How does a nanobody grip a small protein whose exposed helices mix nonpolar side chains with charged lysines, arginines and glutamates? It must cover the nonpolar parts without stranding the charges. The target here is a phage-associated protein of the BcepMu gp16 family from Erythrobacteraceae, possibly a single domain of it. Every structure and binding outcome below is computed, and nothing is measured.

Target: MDPCKSELEGSDSLLRKVRGDFIRQGTTLAEWCRSNNLDPANAHRILRGQRNGPLARKKRMEIARASGSHRS

Starting nanobody: QVQLVETGGGLVQAGGSLRLSCAASGNLSNVIFLGWYRQAPGKQRELVAAIASNGNADYADSVQGRFTISRDNAKNAVYLQMNSLTPEDTAVYFCNATYPDRRRPGDFLDYWGQGTQVTVSS

Here is the predicted structure of the unmutated complex.
């Protein structure tokens, strides 16, 4: 069984959830990106699943965890 | 749980090569990702290379074509071969392992080494 089975897939709905979850924390995805040296346009592509190499997949997990979107 | 120890850093001239090693004290069989991060003075830590459980590897644009991540399951180790080094590659390099959190499905556990310094002189 692939250990990555627990990994979030990229989608437009993931991007929307992540953006909303950051706002509920009193911040934004753009602010998080700035604080983490990540281009916001690249973050959008990663979250939508338009980039899916191992680097992008790991970054997607990190962004989702930071926003709390990895749960539920 | 898992301890990660990096070795292989040092001082090297521009254009040179170094190979970093990361030895794990624990089992790497269930990792989601193994990766190398770096942090230069006054900058935030950045992910430069990752290898997934299926062996696929990927790199930051700044190191693509110059760096190679690999793993050796028999030795429970991960490596970073760094070629054509420039002063911009000067940083502390950290090994990282990411696991699923079995106690909290959907959550993840990260383990980090203490880092090894790489200094590239011009």
């Amino acid at each position: 069984m692939d250990p990555c089975k627990s990994e979030l897939e990229g989608s437009d709905s993931l991007l929307r959830k992540v953006r909303g979850d950051f706002i509920r924390q009193g911040t934004t995805l753009a602010e998080w990106c700035r604080s983490n040296n990540l281009d916001p346009a690249n973050a959008h592509r990663i979250l939508r699943g338009q980039r899916n190499g191992p680097l992008a997949r790991k970054k997607r997990m990190e962004i989702a965890r930071a926003s709390g979107s990895h749960r539920s | 749980q898992v301890q990660l120890v990096e070795t292989g850093g040092g001082l090297v001239q521009a254009g040179g090569s170094l190979r970093l090693s990361c030895a794990a004290s624990g089992n790497l069989s269930n990792v989601i990702f193994l990766g190398w991060y770096r942090q230069a003075p006054g900058k935030q830590r950045e992910l430069v290379a990752a290898i997934a459980s299926n062996g696929n590897a990927d790199y930051a644009d700044s190191v693509q074509g110059r760096f190679t991540i690999s793993r050796d399951n028999a030795k429970n180790a991960v490596y970073l071969q760094m070629n054509s080094l420039t002063p911009e590659d000067t940083a502390v390099y950290f090994c990282n392992a990411t696991y699923p959190d079995r106690r909290r499905p959907g959550d993840f556990l990260d383990y980090w080494g203490q880092g090894t310094q790489v200094t590239v002189s011009s």

Numbering runs sequentially along each chain and follows no antibody scheme. Mutations are always in the nanobody, and the residues it contacts are always the target's. Each round is compared with the parent sequence, the best design so far, which changes only when a variant beats it.

In the starting model, CDR2 lies against the target's P54 and L55, framework Y37 hydrogen-bonds to its K58 and E62, and CDR3 reaches its M61 and R65.

Round 1. I32 rests on the target's M61, D58 lies against P54 and L55, and G106 grazes H70. What does I32N+D58P+G106N do?

Result: Predicted binding is much weaker, and the nanobody cannot be placed reliably. Proline may distort the strand following the CDR2 turn, though the mutations cannot be judged separately.

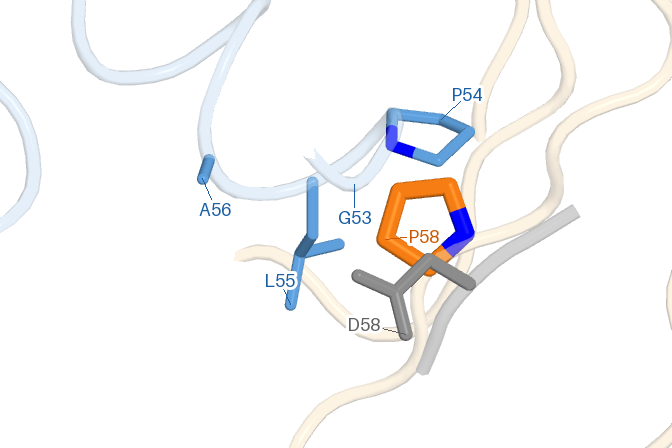
D58P is overlaid on the parent's pose near target G53 to A56, with the old side chain gray, the new one orange and target residues blue. Only one of the repeated predictions is pictured each time, with dashes for its possible hydrogen bonds; the discussion ignores those that don't recur across predictions.

Round 2. With I32 against the target's M61 and A57 just reaching P54, how does I32P+A57T fare?

Result: Predicted affinity decreases sharply. No dependable complex emerges, so contacts cannot show which mutation is responsible.

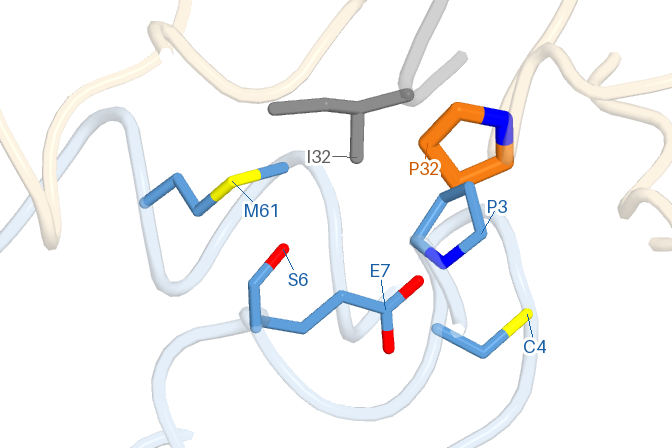
I32P is shown with target P3, C4, S6, E7 and M61.

Round 3. F33 spans the target's E7, P54, R57, K58 and M61, while P100 brushes S6. What follows from F33I+P100V?

Result: Predicted binding is much stronger, and this becomes the parent sequence. I33 keeps P54, R57 and K58, while V100 makes no lasting contact. Nanobody T98 now meets M61 and D58 hydrogen-bonds to the L55 backbone, although D107 loses its hold on H70. The smaller isoleucine may let the surfaces settle together, or removing proline may free CDR3.

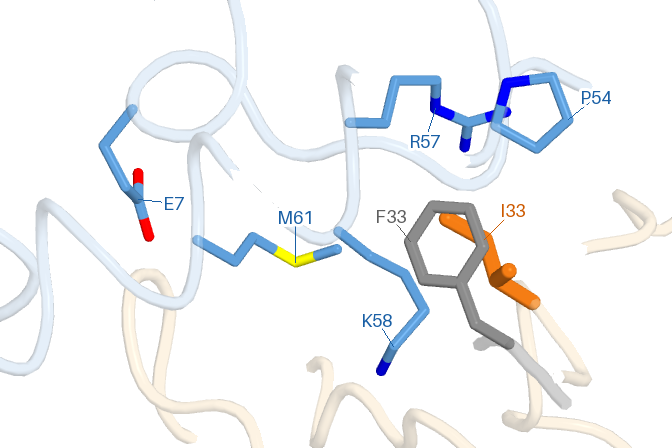
F33I is shown with target E7, P54, R57, K58 and M61.

Round 4. I32 contacts the target's M61, A52 skims P54 and R57, and T98 touches M61 and hydrogen-bonds to K58. What about I32P+A52Q+T98I?

Result: Predicted affinity increases, and all three mutations join the parent sequence. P32 lies along the target's K5, S6 and E7, Q52 reaches over P54 and R57, and I98 covers M61 and R65. Nanobody A50 and N96 close in on K58, while D110 loses its salt bridge there and F108 its backbone hydrogen bond to R65. Better nonpolar coverage plausibly outweighs the lost polar bonds. I32P also appeared in round 2, so its effect may depend on its companions.

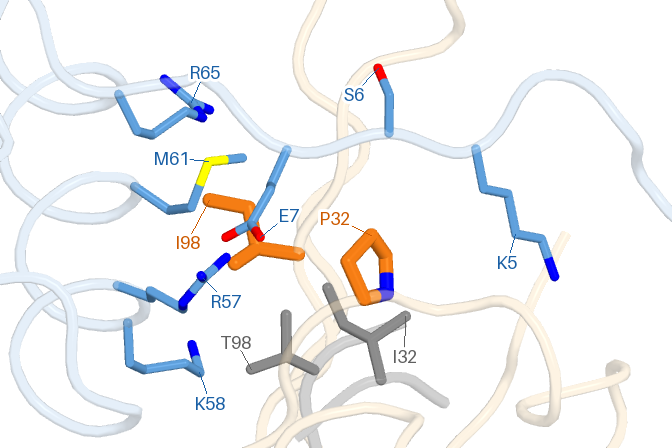
I32P and T98I are shown with target K5 to E7, R57, K58, M61 and R65.

Round 5. A50 sits against the target's P54, L55 and K58, Q52 covers P54 and R57, and N96 hydrogen-bonds to K58. How does A50F+Q52E+N96R compare?

Result: The combination is predicted to destabilize the complex severely, leaving no credible binding mode. Phenylalanine may overfill alanine's space, and arginine would bring positive charge beside the target's K58.

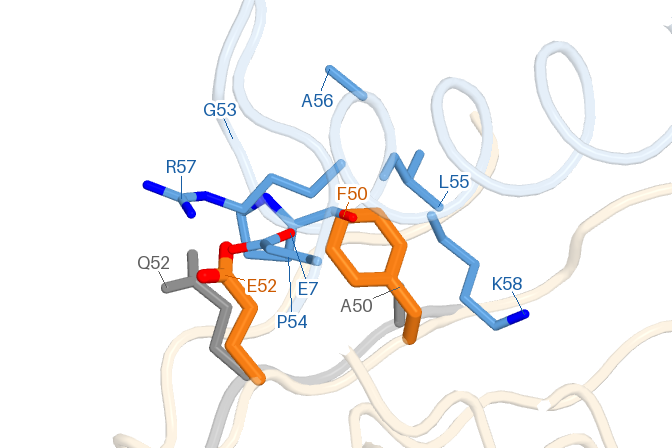
A50F and Q52E are overlaid on the parent's pose near target E7 and G53 to K58.

Round 6. L34 grazes the target's K58, R102 pairs backbone to backbone with C4, and F108 nestles among L8, M61, A64 and R65. What does L34M+R102Y+F108V bring?

Result: Predicted affinity is far lower, and the placement is uncertain. One possible cause is that valine leaves much of the ring's nonpolar patch uncovered.

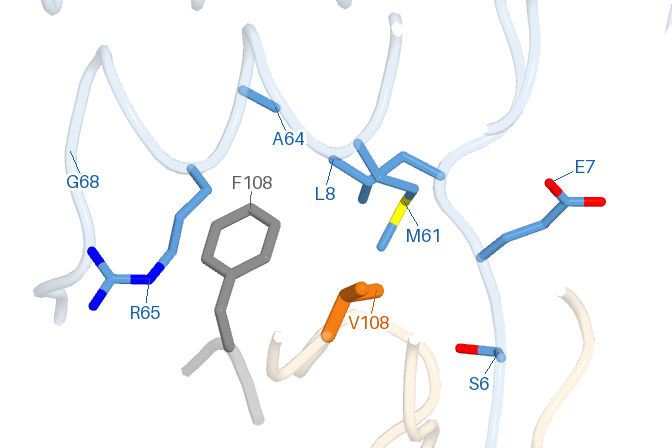
F108V is overlaid on the parent's pose near target L8, M61, A64 and R65.

Round 7. D101 only just meets the target's C4, and F108 occupies the patch around L8 and M61. What happens with D101E+F108Y?

Result: Predicted binding is much weaker. The nanobody shifts, putting Y108 against the target's R24 and leaving E101 without a regular partner. Its V31 loses K5, A50 loses L55, and Q44 loses a hydrogen bond to the S35 backbone. The original patch may not accommodate a hydroxyl, though D101E could contribute.

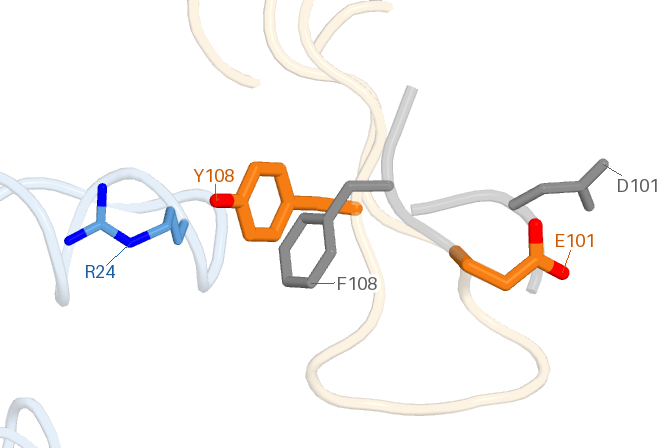
F108Y and D101E are shown with target R24, the old nanobody laid onto the new pose.

Round 8. Y99 leans on the target's K5, R103 on C4, and F108 on L8, M61, A64 and R65. How does Y99R+R103K+F108Q perform?

Result: Predicted affinity falls steeply, with no trustworthy model of the complex. Glutamine probably suits the nonpolar patch poorly, and R99 could repel the target's K5.

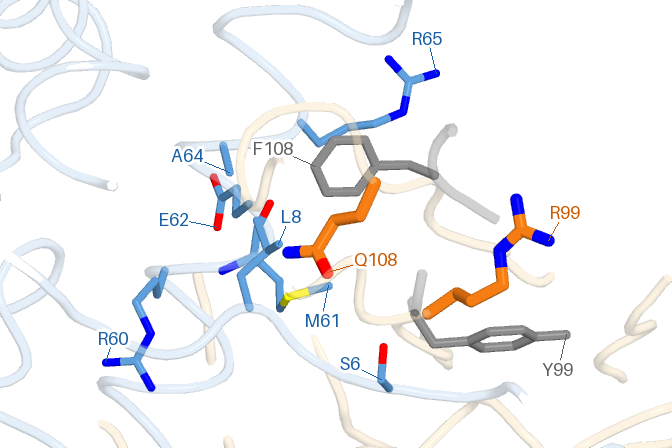
F108Q and Y99R are overlaid on the parent's pose near target S6, L8, M61 and R65.

Round 9. V100 now touches the target's L8 and hydrogen-bonds through its backbone to S6, R102 pairs with the C4 backbone, and G106 skims S69 to R71. What is the effect of V100I+R102D+G106A?

Result: Predicted affinity is about the same, and the parent sequence stays. I100 and D102 keep the backbone pairings, with I100 adding contact with the target's M61 and D102 a hydrogen bond to S6. A106 remains peripheral, and nanobody R103 loses C4. Even a charge reversal is tolerated here, probably because the pairing uses main-chain atoms.

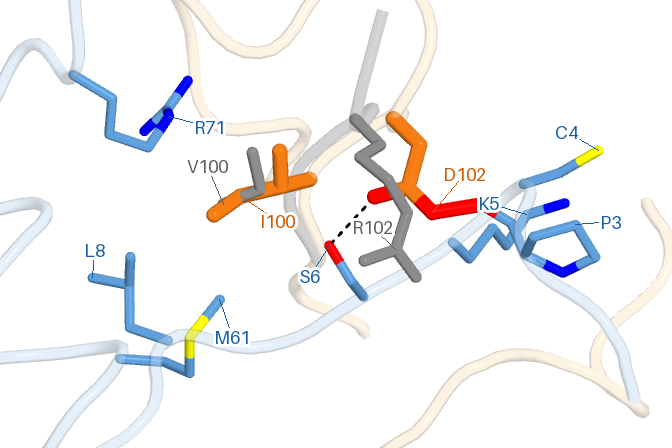
V100I and R102D are shown with target P3 to S6, L8, M61 and R71.

Round 10. N30 touches the target's M1, A50 sits by P54, L55 and K58, and D110 forms a salt bridge with R65. What comes of N30M+A50Q+D110Q?

Result: Predicted binding is far weaker, and no clear arrangement is found. Neutral Q110 cannot keep the salt bridge, and Q50 may crowd the target helix.

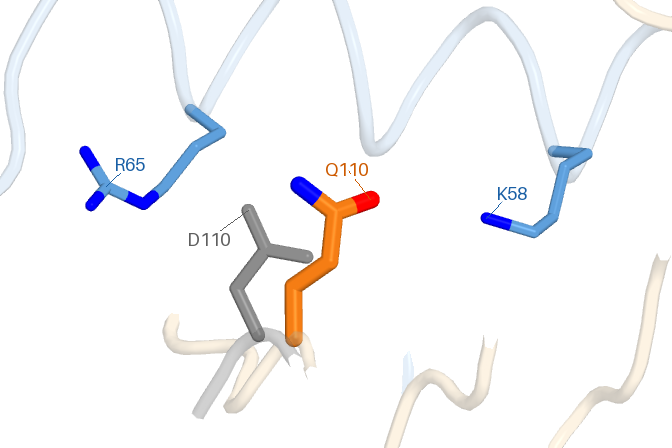
D110Q is overlaid on the parent's pose near target K58 and R65.

Round 11. I33 contacts the target's P54, R57 and K58, I98 covers M61 and R65, and V100 pairs with S6. What if I33F+I98T+V100P restores the starting residues?

Result: The reversal is predicted to destabilize the complex greatly, and the binding position is unresolved. Proline lacks a backbone NH for pairing, and threonine offers the target's M61 less nonpolar surface. P32 and Q52 alone do not appear to sustain the gains.

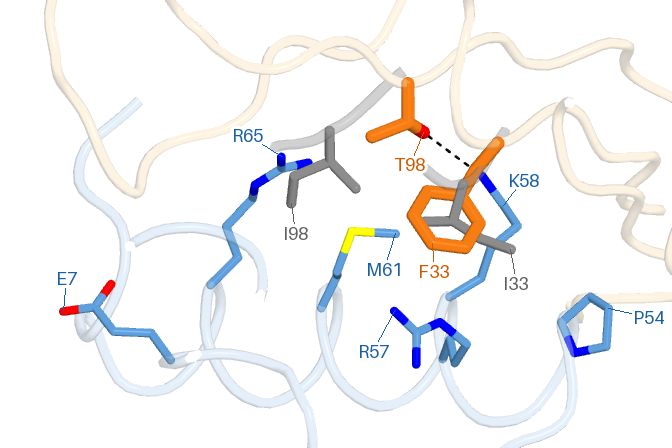
I33F and I98T are shown with target E7, P54, R57, K58, M61 and R65.

Round 12. A57 brushes the target's P54, and R103 rests against C4. How does A57T+R103S turn out?

Result: Predicted affinity is much lower, with no reliable placement. These modest contacts do not explain the loss. A57T also features in round 2, which casts suspicion on it without isolating it.

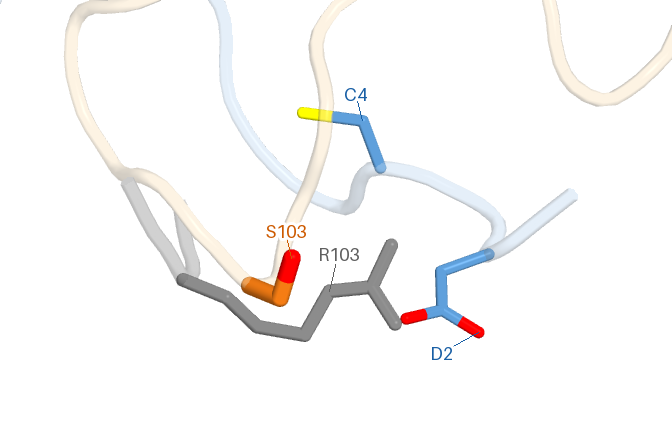
R103S is shown with target D2 and C4.

Round 13. R103 touches the target's C4, while D107 has no consistent partner. What does R103S+D107Y do?

Result: Predicted binding weakens greatly, and the model cannot settle on a complex. R103S is shared with round 12, so the arginine may support CDR3, but either companion mutation could also be harmful.

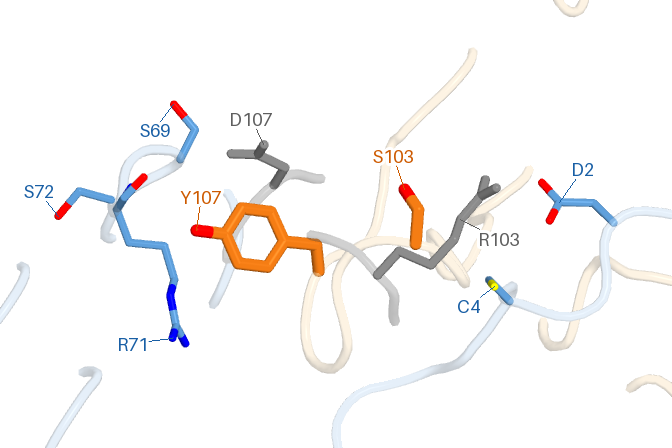
D107Y and R103S are overlaid on the parent's pose near target D2, C4, S69, R71 and S72.

Round 14. P32 lines the target's K5 to E7, I33 meets P54, R57 and K58, and Q52 covers P54 and R57. What follows when P32I+I33F+Q52A brings back the starting residues?

Result: Predicted affinity decreases sharply, and the docking is doubtful. Keeping I98 and V100 is apparently not enough. Rounds 11 and 14 both restore F33, consistent with a preference for the smaller isoleucine.

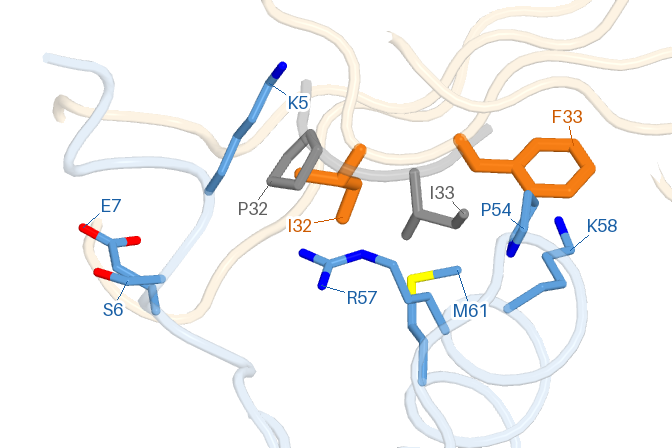
I33F and P32I are shown with target K5 to E7, P54, R57, K58 and M61.

Round 15. P32 lies along the target's K5 to E7, G106 skims S69 to R71, and D107 lacks a steady contact. How does P32K+G106D+D107Y fare?

Result: Predicted binding is much weaker, without a convincing orientation. Lysine may disturb the shape of CDR1 or repel the target's K5, and D107Y recurs from round 13.

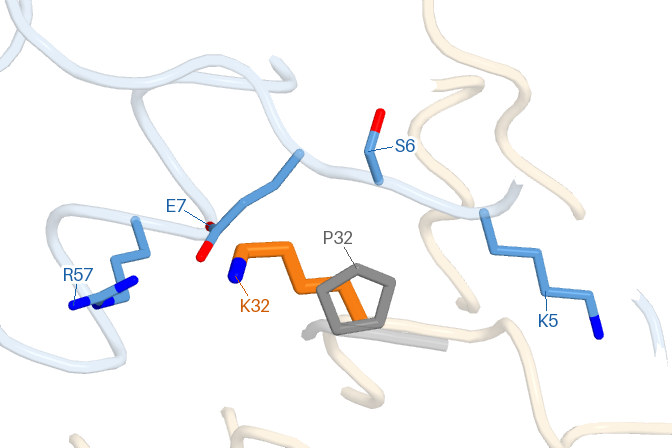
P32K is overlaid on the parent's pose near target K5, S6, E7 and R57.

Round 16. A50 and Q52 flank the target's P54, with A50 also meeting L55 and K58, and Q52 meeting R57. What about A50F+Q52Y?

Result: The pair is predicted to destabilize the complex strongly, and no firm geometry emerges. Crowding is plausible, since rounds 5 and 10 also enlarge position 50 and lose heavily.

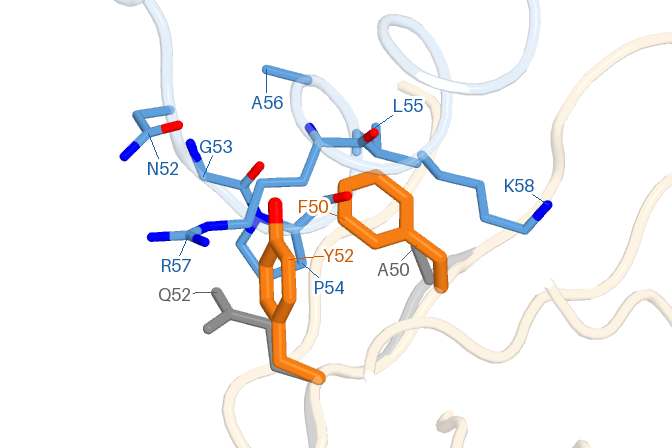
Q52Y and A50F are overlaid on the parent's pose near target N52 to K58.

Round 17. L34 makes slight contact with the target's K58, and Y99 lies against K5. What does L34F+Y99F change?

Result: Predicted affinity is far lower, and the interface is ill defined. The contacts offer little explanation. Position 34 usually points into a nanobody's core, so a larger residue might disturb the fold.

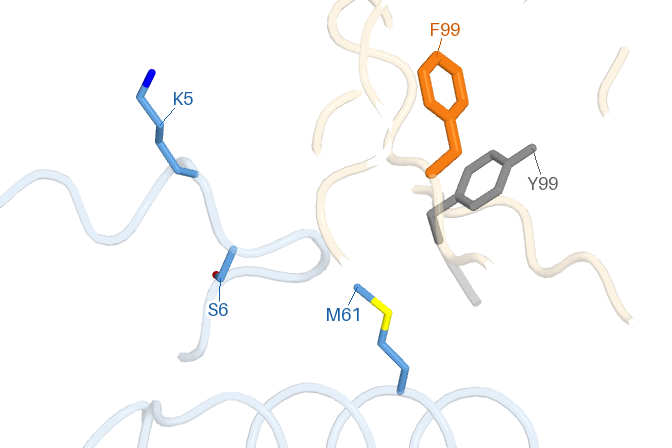
Y99F is shown with target K5, S6 and M61.

Round 18. P32 touches the target's K5 to E7, I98 covers M61 and R65, and F108 contacts L8, M61, A64 and R65. How does P32A+I98V+F108L compare?

Result: Predicted binding is far weaker, with no dependable pose. All three side chains shrink, suggesting that nonpolar character is insufficient without the right size and shape.

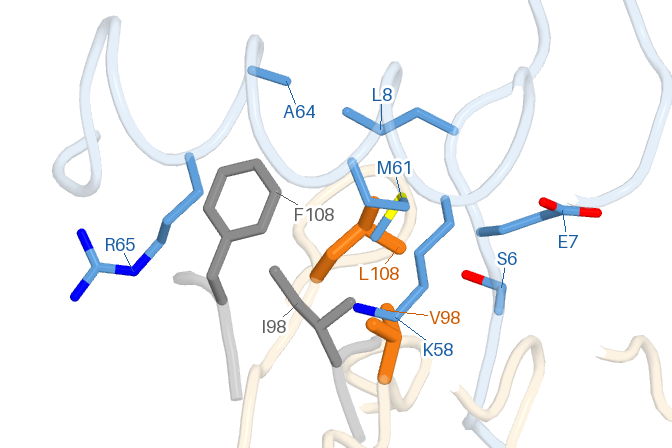
F108L and I98V are overlaid on the parent's pose near target S6 to L8, K58, M61, A64 and R65.

The best design overall comes from round 4 and carries I32P+F33I+A52Q+T98I+P100V. Its predicted affinity is much higher than that of the starting nanobody, although confidence in the modelled interface is only moderate.

Final nanobody: QVQLVETGGGLVQAGGSLRLSCAASGNLSNVPILGWYRQAPGKQRELVAAIQSNGNADYADSVQGRFTISRDNAKNAVYLQMNSLTPEDTAVYFCNAIYVDRRRPGDFLDYWGQGTQVTVSS

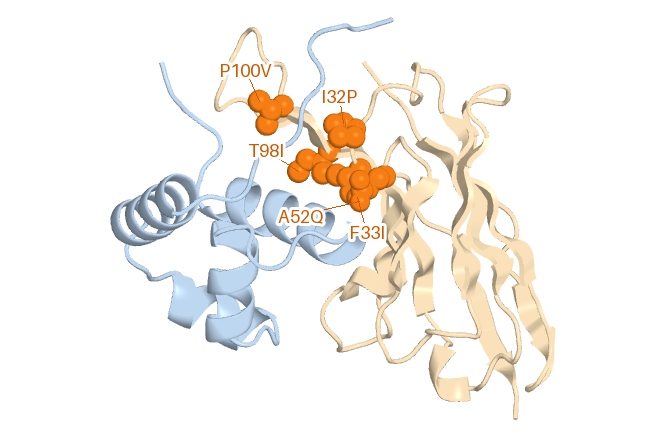
The whole final complex has the target in pale blue, the nanobody in pale orange and the side chains that differ from the start as orange spheres.

The predictions favor a binder that closely covers the target's helix from P54 to R65 and pairs with its N-terminal loop. At the helix's start, they favor small A50, branched I33 and the longer Q52. Around the target's L8, M61 and R65, they favor nonpolar I98 and aromatic F108. Along its C4 to E7, they favor P32, valine or isoleucine at nanobody position 100, and backbone pairing at position 102, where arginine or aspartate can serve. The target's charges keep polar partners, with nanobody N96 at K58, Y37 at E62 and D110 at R65.

The predictions argue against bulk at nanobody position 50, phenylalanine at 33, proline at 100, replacing F108 or R103, and adding positive charge near the target's K58. Because every round combines mutations, each of these single-position preferences remains an inference.